# Fitting a helical minibinder to a DUF465 protein

How do you grip a helical surface where oily side chains sit among charged and polar ones? Covering the oily groups is favorable, but taking water from their neighbors has a price. That is the problem posed by our target, a DUF465 domain-containing protein from Brassica.

Here is the target sequence: MEATSTKPVEKLHELFEIRKQDHEIRKQDFEMKEKLNKQHMLETLLAKKKPLTEIEMALKNKLISEMLA

And here is our 83-residue starting binder: MSSRERREIRRRAAALEDKIEIVRGRIAKIRREAKEIKANPDMSPEEKEEALEEKVREVIREERIIMALQKMIQELEAELAAD

The two are predicted to dock like this:
Amino acid sequence: MEATSTKPVEKLHELFEIRKQDHEIRKQDFEMKEKLNKQHMLETLLAKKKPLTEIEMALKNKLISEMLA
Amino acid sequence: MSSRERREIRRRAAALEDKIEIVRGRIAKIRREAKEIKANPDMSPEEKEEALEEKVREVIREERIIMALQKMIQELEAELAAD
């Protein structure tokens, strides 16, 4: 049986890198979804024709401040 | 897949990354313009509010371009990983 080119240390490093990459992918996906949710909330508030409630106005101002920071 | 095909996929992904950086530059410019609006003593509060809301719409449009480009890059990276 021929020895493999992958040593135990190299295999363990590969496994750590796979887990690290998976965490980064999930983090990027969450950040994208959170950003999209905030965009949709703000678009809804900007499109409302009726006066906003006090809570809605606070949310709108917060989201505008965050997007323009 | 051939080495030439892999290189082409990598070149396409790199070009998409370059486009993302250009769009990020546009967003930075919009944010600088928003700061100028906030600091403008010649604008009423109502004028500032309207102008800042338009700047937010501009940022949203640009961020969506980035999201679309990022998805394209993810698809290209998936092609390389599947090989």

Every structure and every effect on binding here comes from computational prediction, with no laboratory measurement behind it.

Initially, the binder's second helix supplies most contacts, while its first reaches target M67 and L68. Each variant alters the best binder so far, the working design. Replacements are always in the binder, and target residues are labelled as such.

## Variant 1

Under E53Y, R57L, E63A and R64D, predicted affinity moves sharply downward. The binder can no longer be placed reliably. Previously, E53 and R64 formed salt bridges with target K60 and E43, and E63 hydrogen-bonded to target Q39. Removing all three plausibly unseats it.

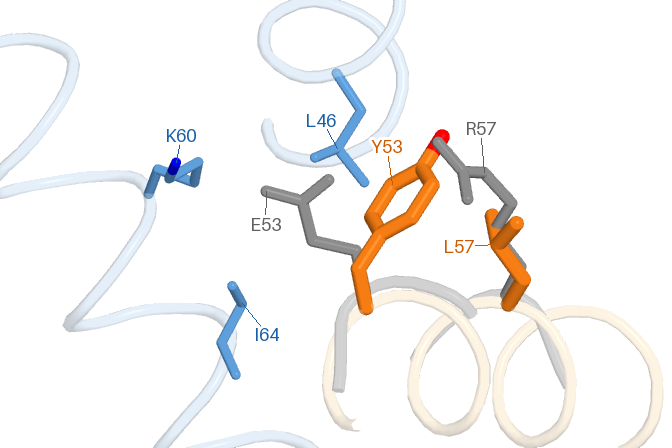
E53Y and R57L beside target L46, K60 and I64, with old side chains gray, new ones orange and target residues blue. In every panel, a dashed line is a polar contact in that particular model; a bond that most other predictions lack is treated as absent in the text.

## Variant 2

Following K29G, E49Q, V56A and E63Q, the binder is predicted to bind about as strongly as before. Position 56 loses target L42 and L68, but I60 picks up the former, and position 49 trades its salt bridge for a hydrogen bond to target N61. These changes may cancel. We keep the starting design.

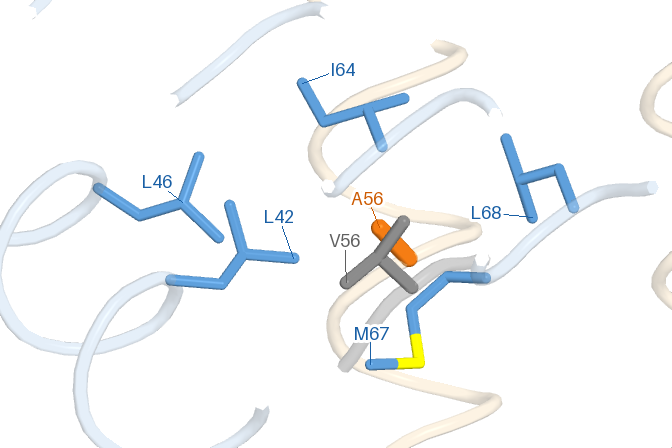
V56A among target L42, L46, I64, M67 and L68.

## Variant 3

The E53I, I60M, A81L variant shows better predicted binding. I53 gives up the salt bridge to target K60 but still rests against target L46, while the flexible M60 adds target L42. Farther along, K71 pairs with target D29. Broader contact may outweigh the lost bridge, and this becomes our working design.

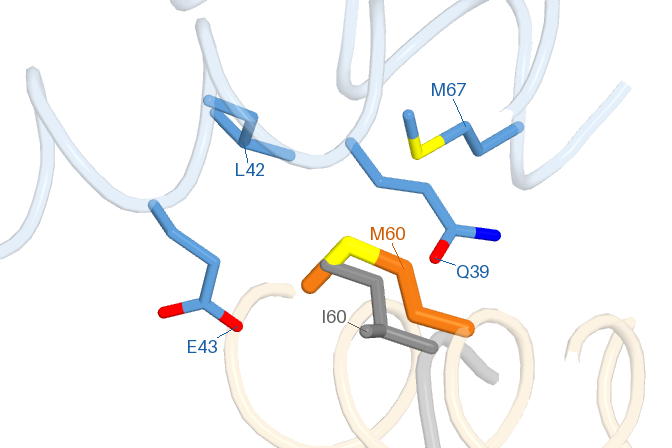
I60M with target Q39, L42, E43 and M67.

## Variant 4

Binding-wise, the E17R, M60H, Q70I, E77L variant is predicted to be improved. The binder shifts: I70 lies against target I25, Q28 and D29, and L77 against target Q21 and D22, where glutamate scarcely reached. On the first helix, R17 and R24 hydrogen-bond to target Q21 and Q28, while R6 and R10 pair with target E14.

H60 touches less than methionine did, and no replacement can take sole credit. We carry all four forward.

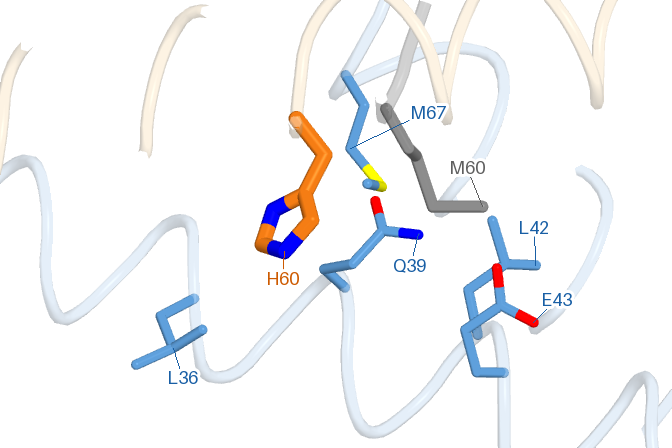
M60H with target L36, Q39, L42, E43 and M67.

## Variant 5

Under E63L, L77I and L80D, computed affinity moves downward. Packing largely survives, but position 63 loses its salt bridge to target K35, and D80 puts a charge against oily target I18. Either could be costly.

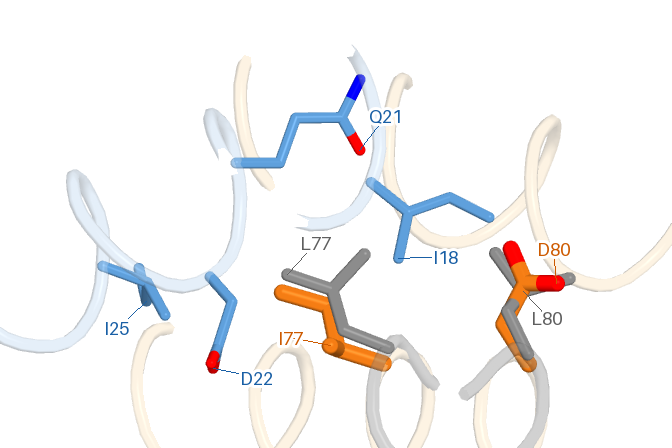
L77I and L80D near target I18, Q21, D22 and I25.

## Variant 6

Following R57S, V59A, Q74N and L81I, the binder is expected to bind more weakly. Serine drops the salt bridge to target E43, the shorter N74 only grazes target I25, and I81 loses target D22. Reach seems to matter here.

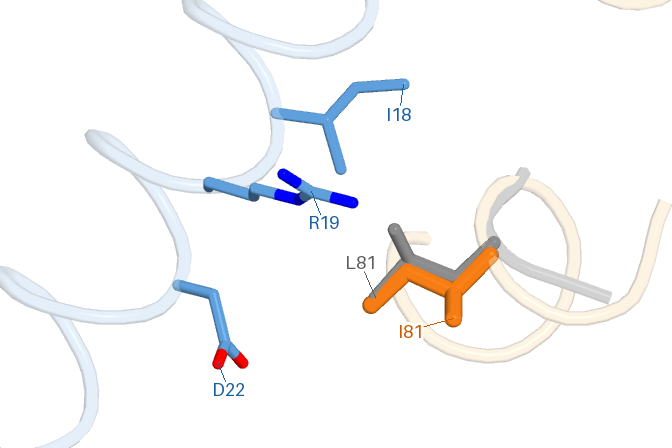
L81I beside target I18, R19 and D22.

## Variant 7

The R24Q, A34I, L77A variant shows much poorer predicted binding. Position 24 loses its hydrogen bond to target Q28, and alanine cannot cover target Q21 and D22 as leucine did. The added contact between I34 and target M67 apparently cannot compensate.

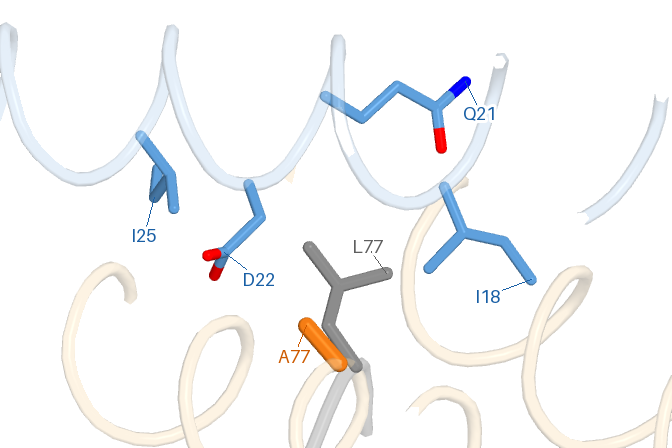
L77A with target I18, Q21, D22 and I25.

## Variant 8

Binding-wise, the I20H, I66M, Q74R, L77R variant is severely impaired in the prediction. Position 66 leaves target M32, and R74 sits near target R26, suggesting repulsion. R77 hydrogen-bonds to target Q21, but R17 and R24 lose their own hydrogen bonds.

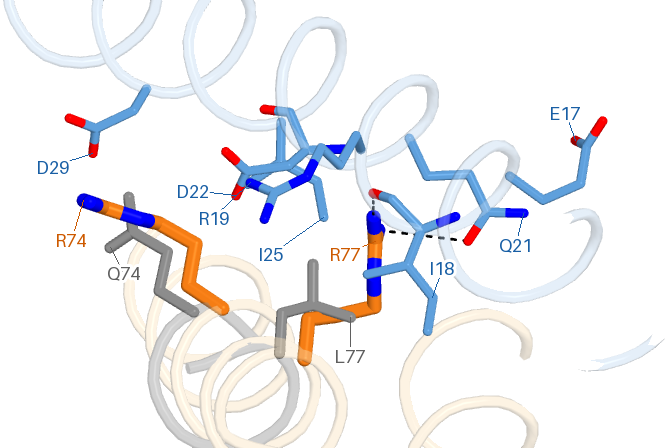
L77R and Q74R near target I18, Q21, D22 and I25.

## Variant 9

Under R10H, V56A, I73Y and L77I, modelled affinity falls. Histidine replaces a salt bridge to target E14 with a hydrogen bond. Valine touched target L42, I64, M67 and L68, whereas alanine reaches only the methionine. Still, V56A was tolerated in variant 2, so its cost may depend on context.

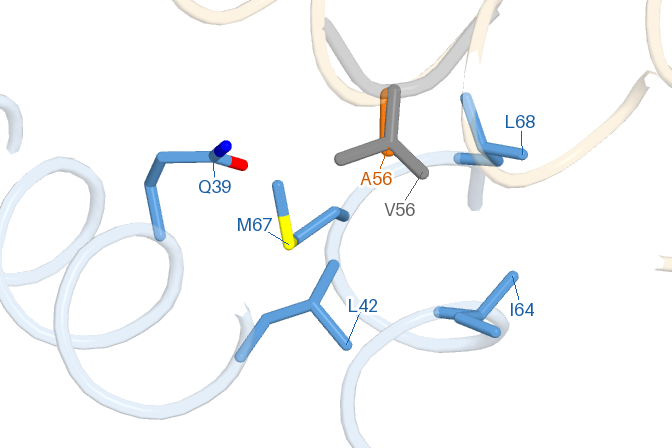
V56A facing target Q39, L42, I64, M67 and L68.

## Variant 10

Following R10N, R24V, E63K and L80I, the binder is predicted to bind far more weakly. Links from positions 10, 24 and 63 to target E14, Q28 and K35 disappear. Notice the charge reversal: position 63 now presents lysine to lysine, probably turning attraction into repulsion.

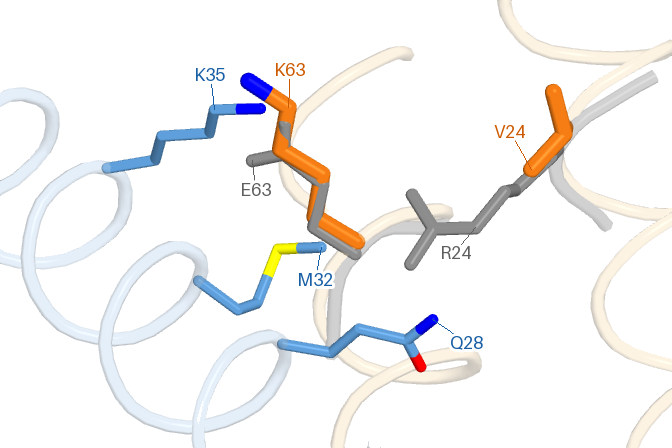
E63K and R24V with target Q28, M32 and K35.

## Variant 11

The R31Q, V59I, I70V, L77A variant shows poorer computed binding. I59 gains target L68 as position 31 loses it. Meanwhile, V70 lets go of target Q28, and A77 merely brushes target D22. The smaller side chains likely leave this stretch underpacked.

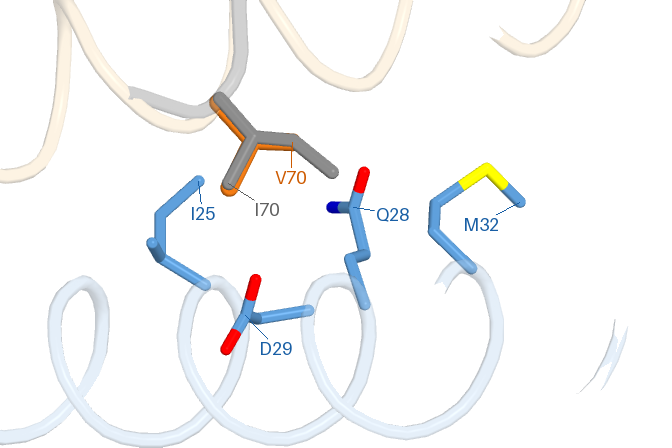
I70V beside target I25, Q28, D29 and M32.

## Variant 12

Binding-wise, the R31V, I70H, Q74W variant is predicted to be impaired. Yet H70 adds a hydrogen bond to target D29, and W74 spreads across more surface. One possible cost is at position 31, where valine cannot keep arginine's hydrogen bond to the backbone of target M67.

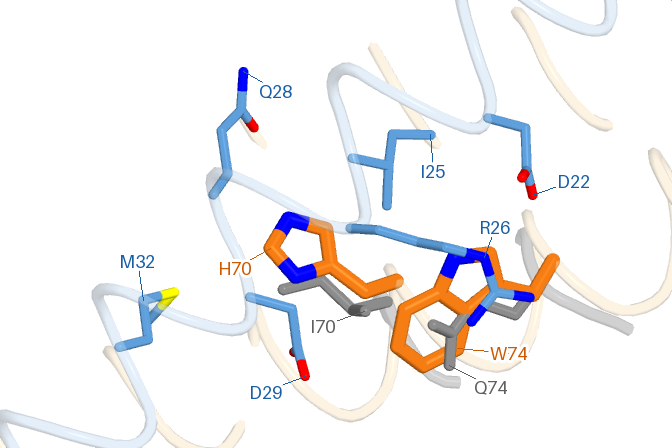
I70H and Q74W near target I25, R26, Q28 and D29.

## Variant 13

Under R24K, V59H and I73V, predicted affinity drops steeply. Lysine keeps the charge but loses the hydrogen bond to target Q28, so arginine's reach and shape may matter. R31 also disengages from target M67 and L68.

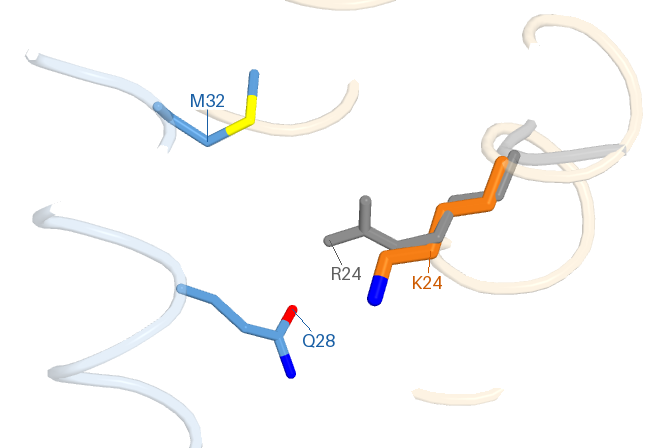
R24K beside target Q28 and M32.

## Variant 14

Following I20D, R24Y, H60L and E63L, the binder is expected to bind much more weakly. D20 and Y24 both hydrogen-bond to target Q28, so that bond alone is not enough. Losing the salt bridge to target K35 may contribute, though the contacts do not fully explain so large a drop.

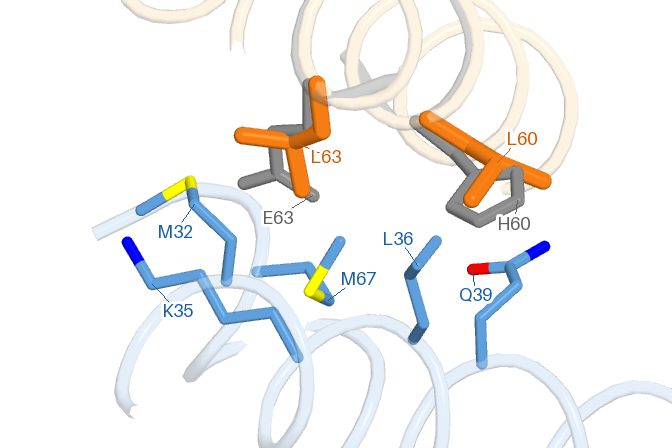
E63L and H60L with target M32, K35, L36 and Q39.

## Variant 15

The V56A, E63I, I66F, L80F variant shows poorer modelled binding. Both phenylalanines gain neighbors, but A56 again withdraws from target L42, I64 and L68, and I63 has no charge to offer target K35. Added bulk seemingly does not repay those losses.

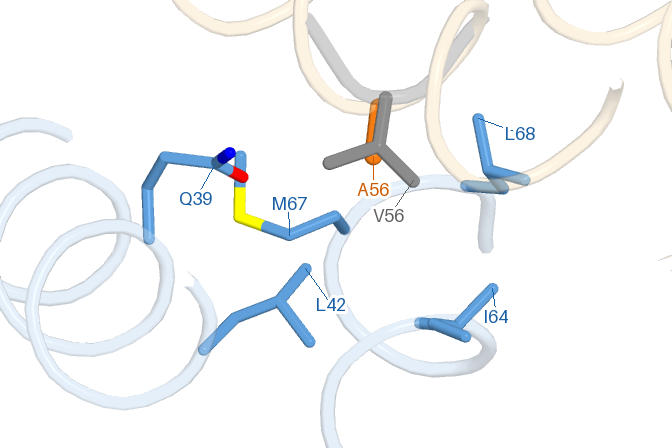
V56A near target Q39, L42, I64, M67 and L68.

## Variant 16

Binding-wise, the R10W, E49V, E63K, L77F variant is predicted to be greatly impaired. The rings touch more of the target, including its I18. However, positions 10, 49 and 63 surrender salt bridges to target E14, K60 and K35, which suggests that matching charges outweighs the extra coverage.

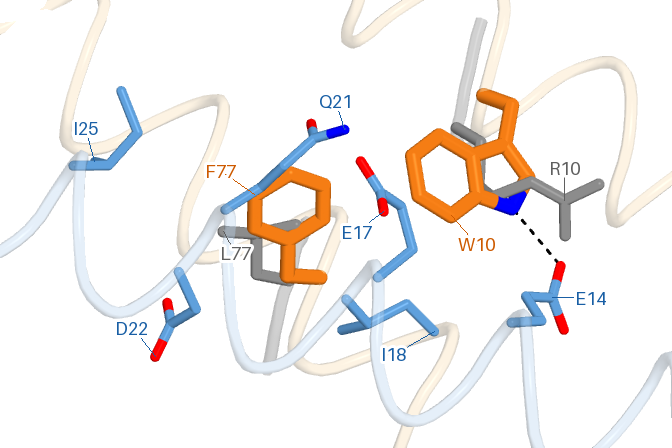
L77F and R10W near target E14, I18, Q21 and D22.

## Variant 17

Under I53D, R57H and I73N, computed affinity moves downward. Isoleucine nestled against target L46 and I64, a greasy patch that aspartate hardly touches and probably suits poorly. H57 also forfeits the salt bridge to target E43.

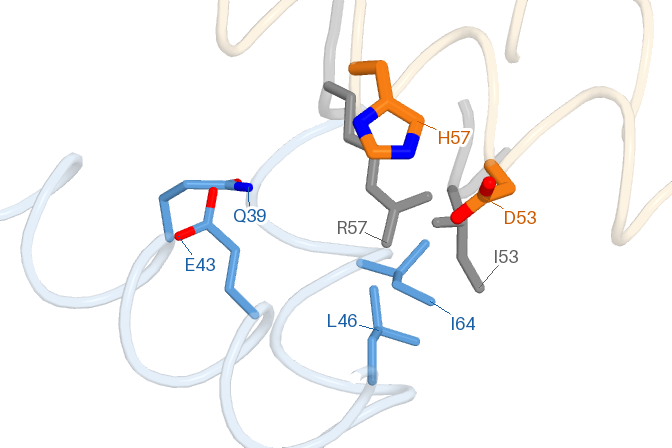
I53D and R57H with target Q39, E43, L46 and I64.

## Variant 18

Following R17Y, Q74I and L80W, predicted binding is about as strong as before. I74 adds target R26 and D29, and W80 adds target E14 and L15. Position 17 loses its hydrogen bond and R6 its salt bridge, perhaps evening the trade. The working design stays.

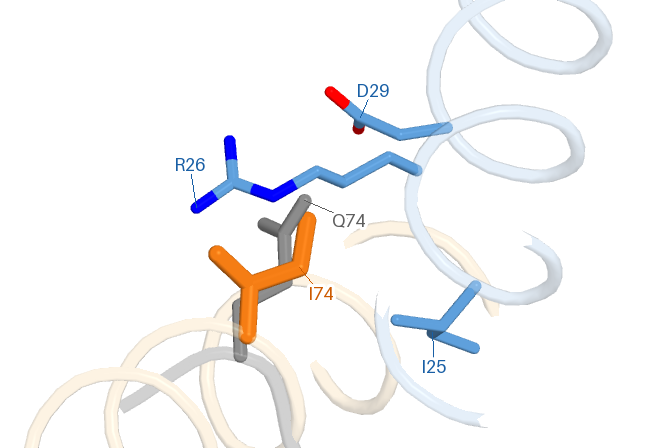
Q74I beside target I25, R26 and D29.

## Variant 19

The I53E, I70Q, L77K variant shows far poorer predicted binding. E53 recovers its salt bridge to target K60, but Q70 loses isoleucine's packing, K77 leaves target D22, and the hydrogen bonds from R17 and R24 vanish. The nonpolar side chains may help hold both helices in place.

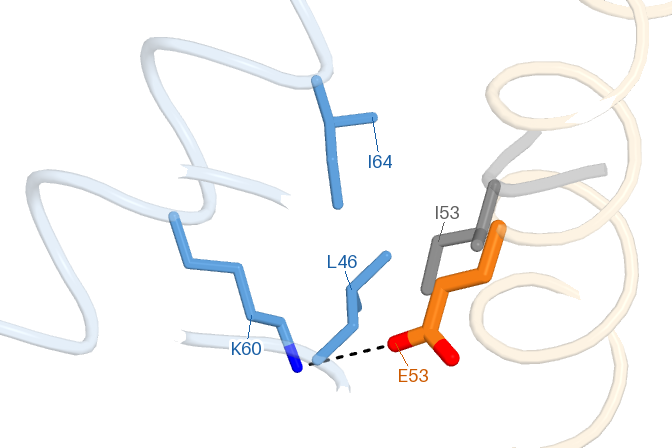
I53E with target L46, K60 and I64.

## What this target wants

The best design by prediction is variant 4, which differs from the start by E17R, E53I, I60H, Q70I, E77L and A81L. Its interface is modelled with confidence.

Here is its sequence: MSSRERREIRRRAAALRDKIEIVRGRIAKIRREAKEIKANPDMSPEEKEEALIEKVREVHREERIIMALIKMIQELLAELLAD

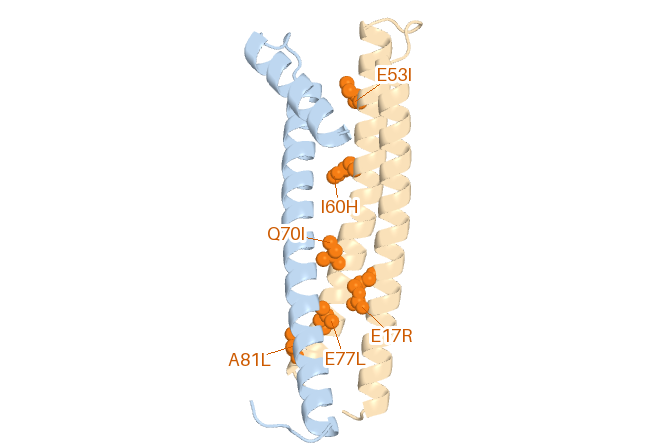
The final complex, with the target pale blue, the binder pale orange and side chains changed from the start as orange spheres.

The predictions favor a long nonpolar stripe on the binder's second helix. I53 and V56 cover the patch around target L42, L46, I64 and L68. Binder I66 and M67 meet target M32, I70 and I73 meet target I25, and L77, L80 and L81 extend across target I18, Q21 and D22. Even polar target residues offer carbon atoms to lean on.

Around that stripe, they favor matched polar partners: acidic E49 and E63 for target K60 and K35, arginines at 6, 10 and 57 for target E14 and E43, and hydrogen-bonding arginines at 24 and 31.

They argue against shrinking or charging the stripe, bringing like charges together, and trading salt bridges for bulk. Every variant that replaces R24 or L77 fares worse, making both sensible to keep, although replacements always come in groups and each position's share remains an inference.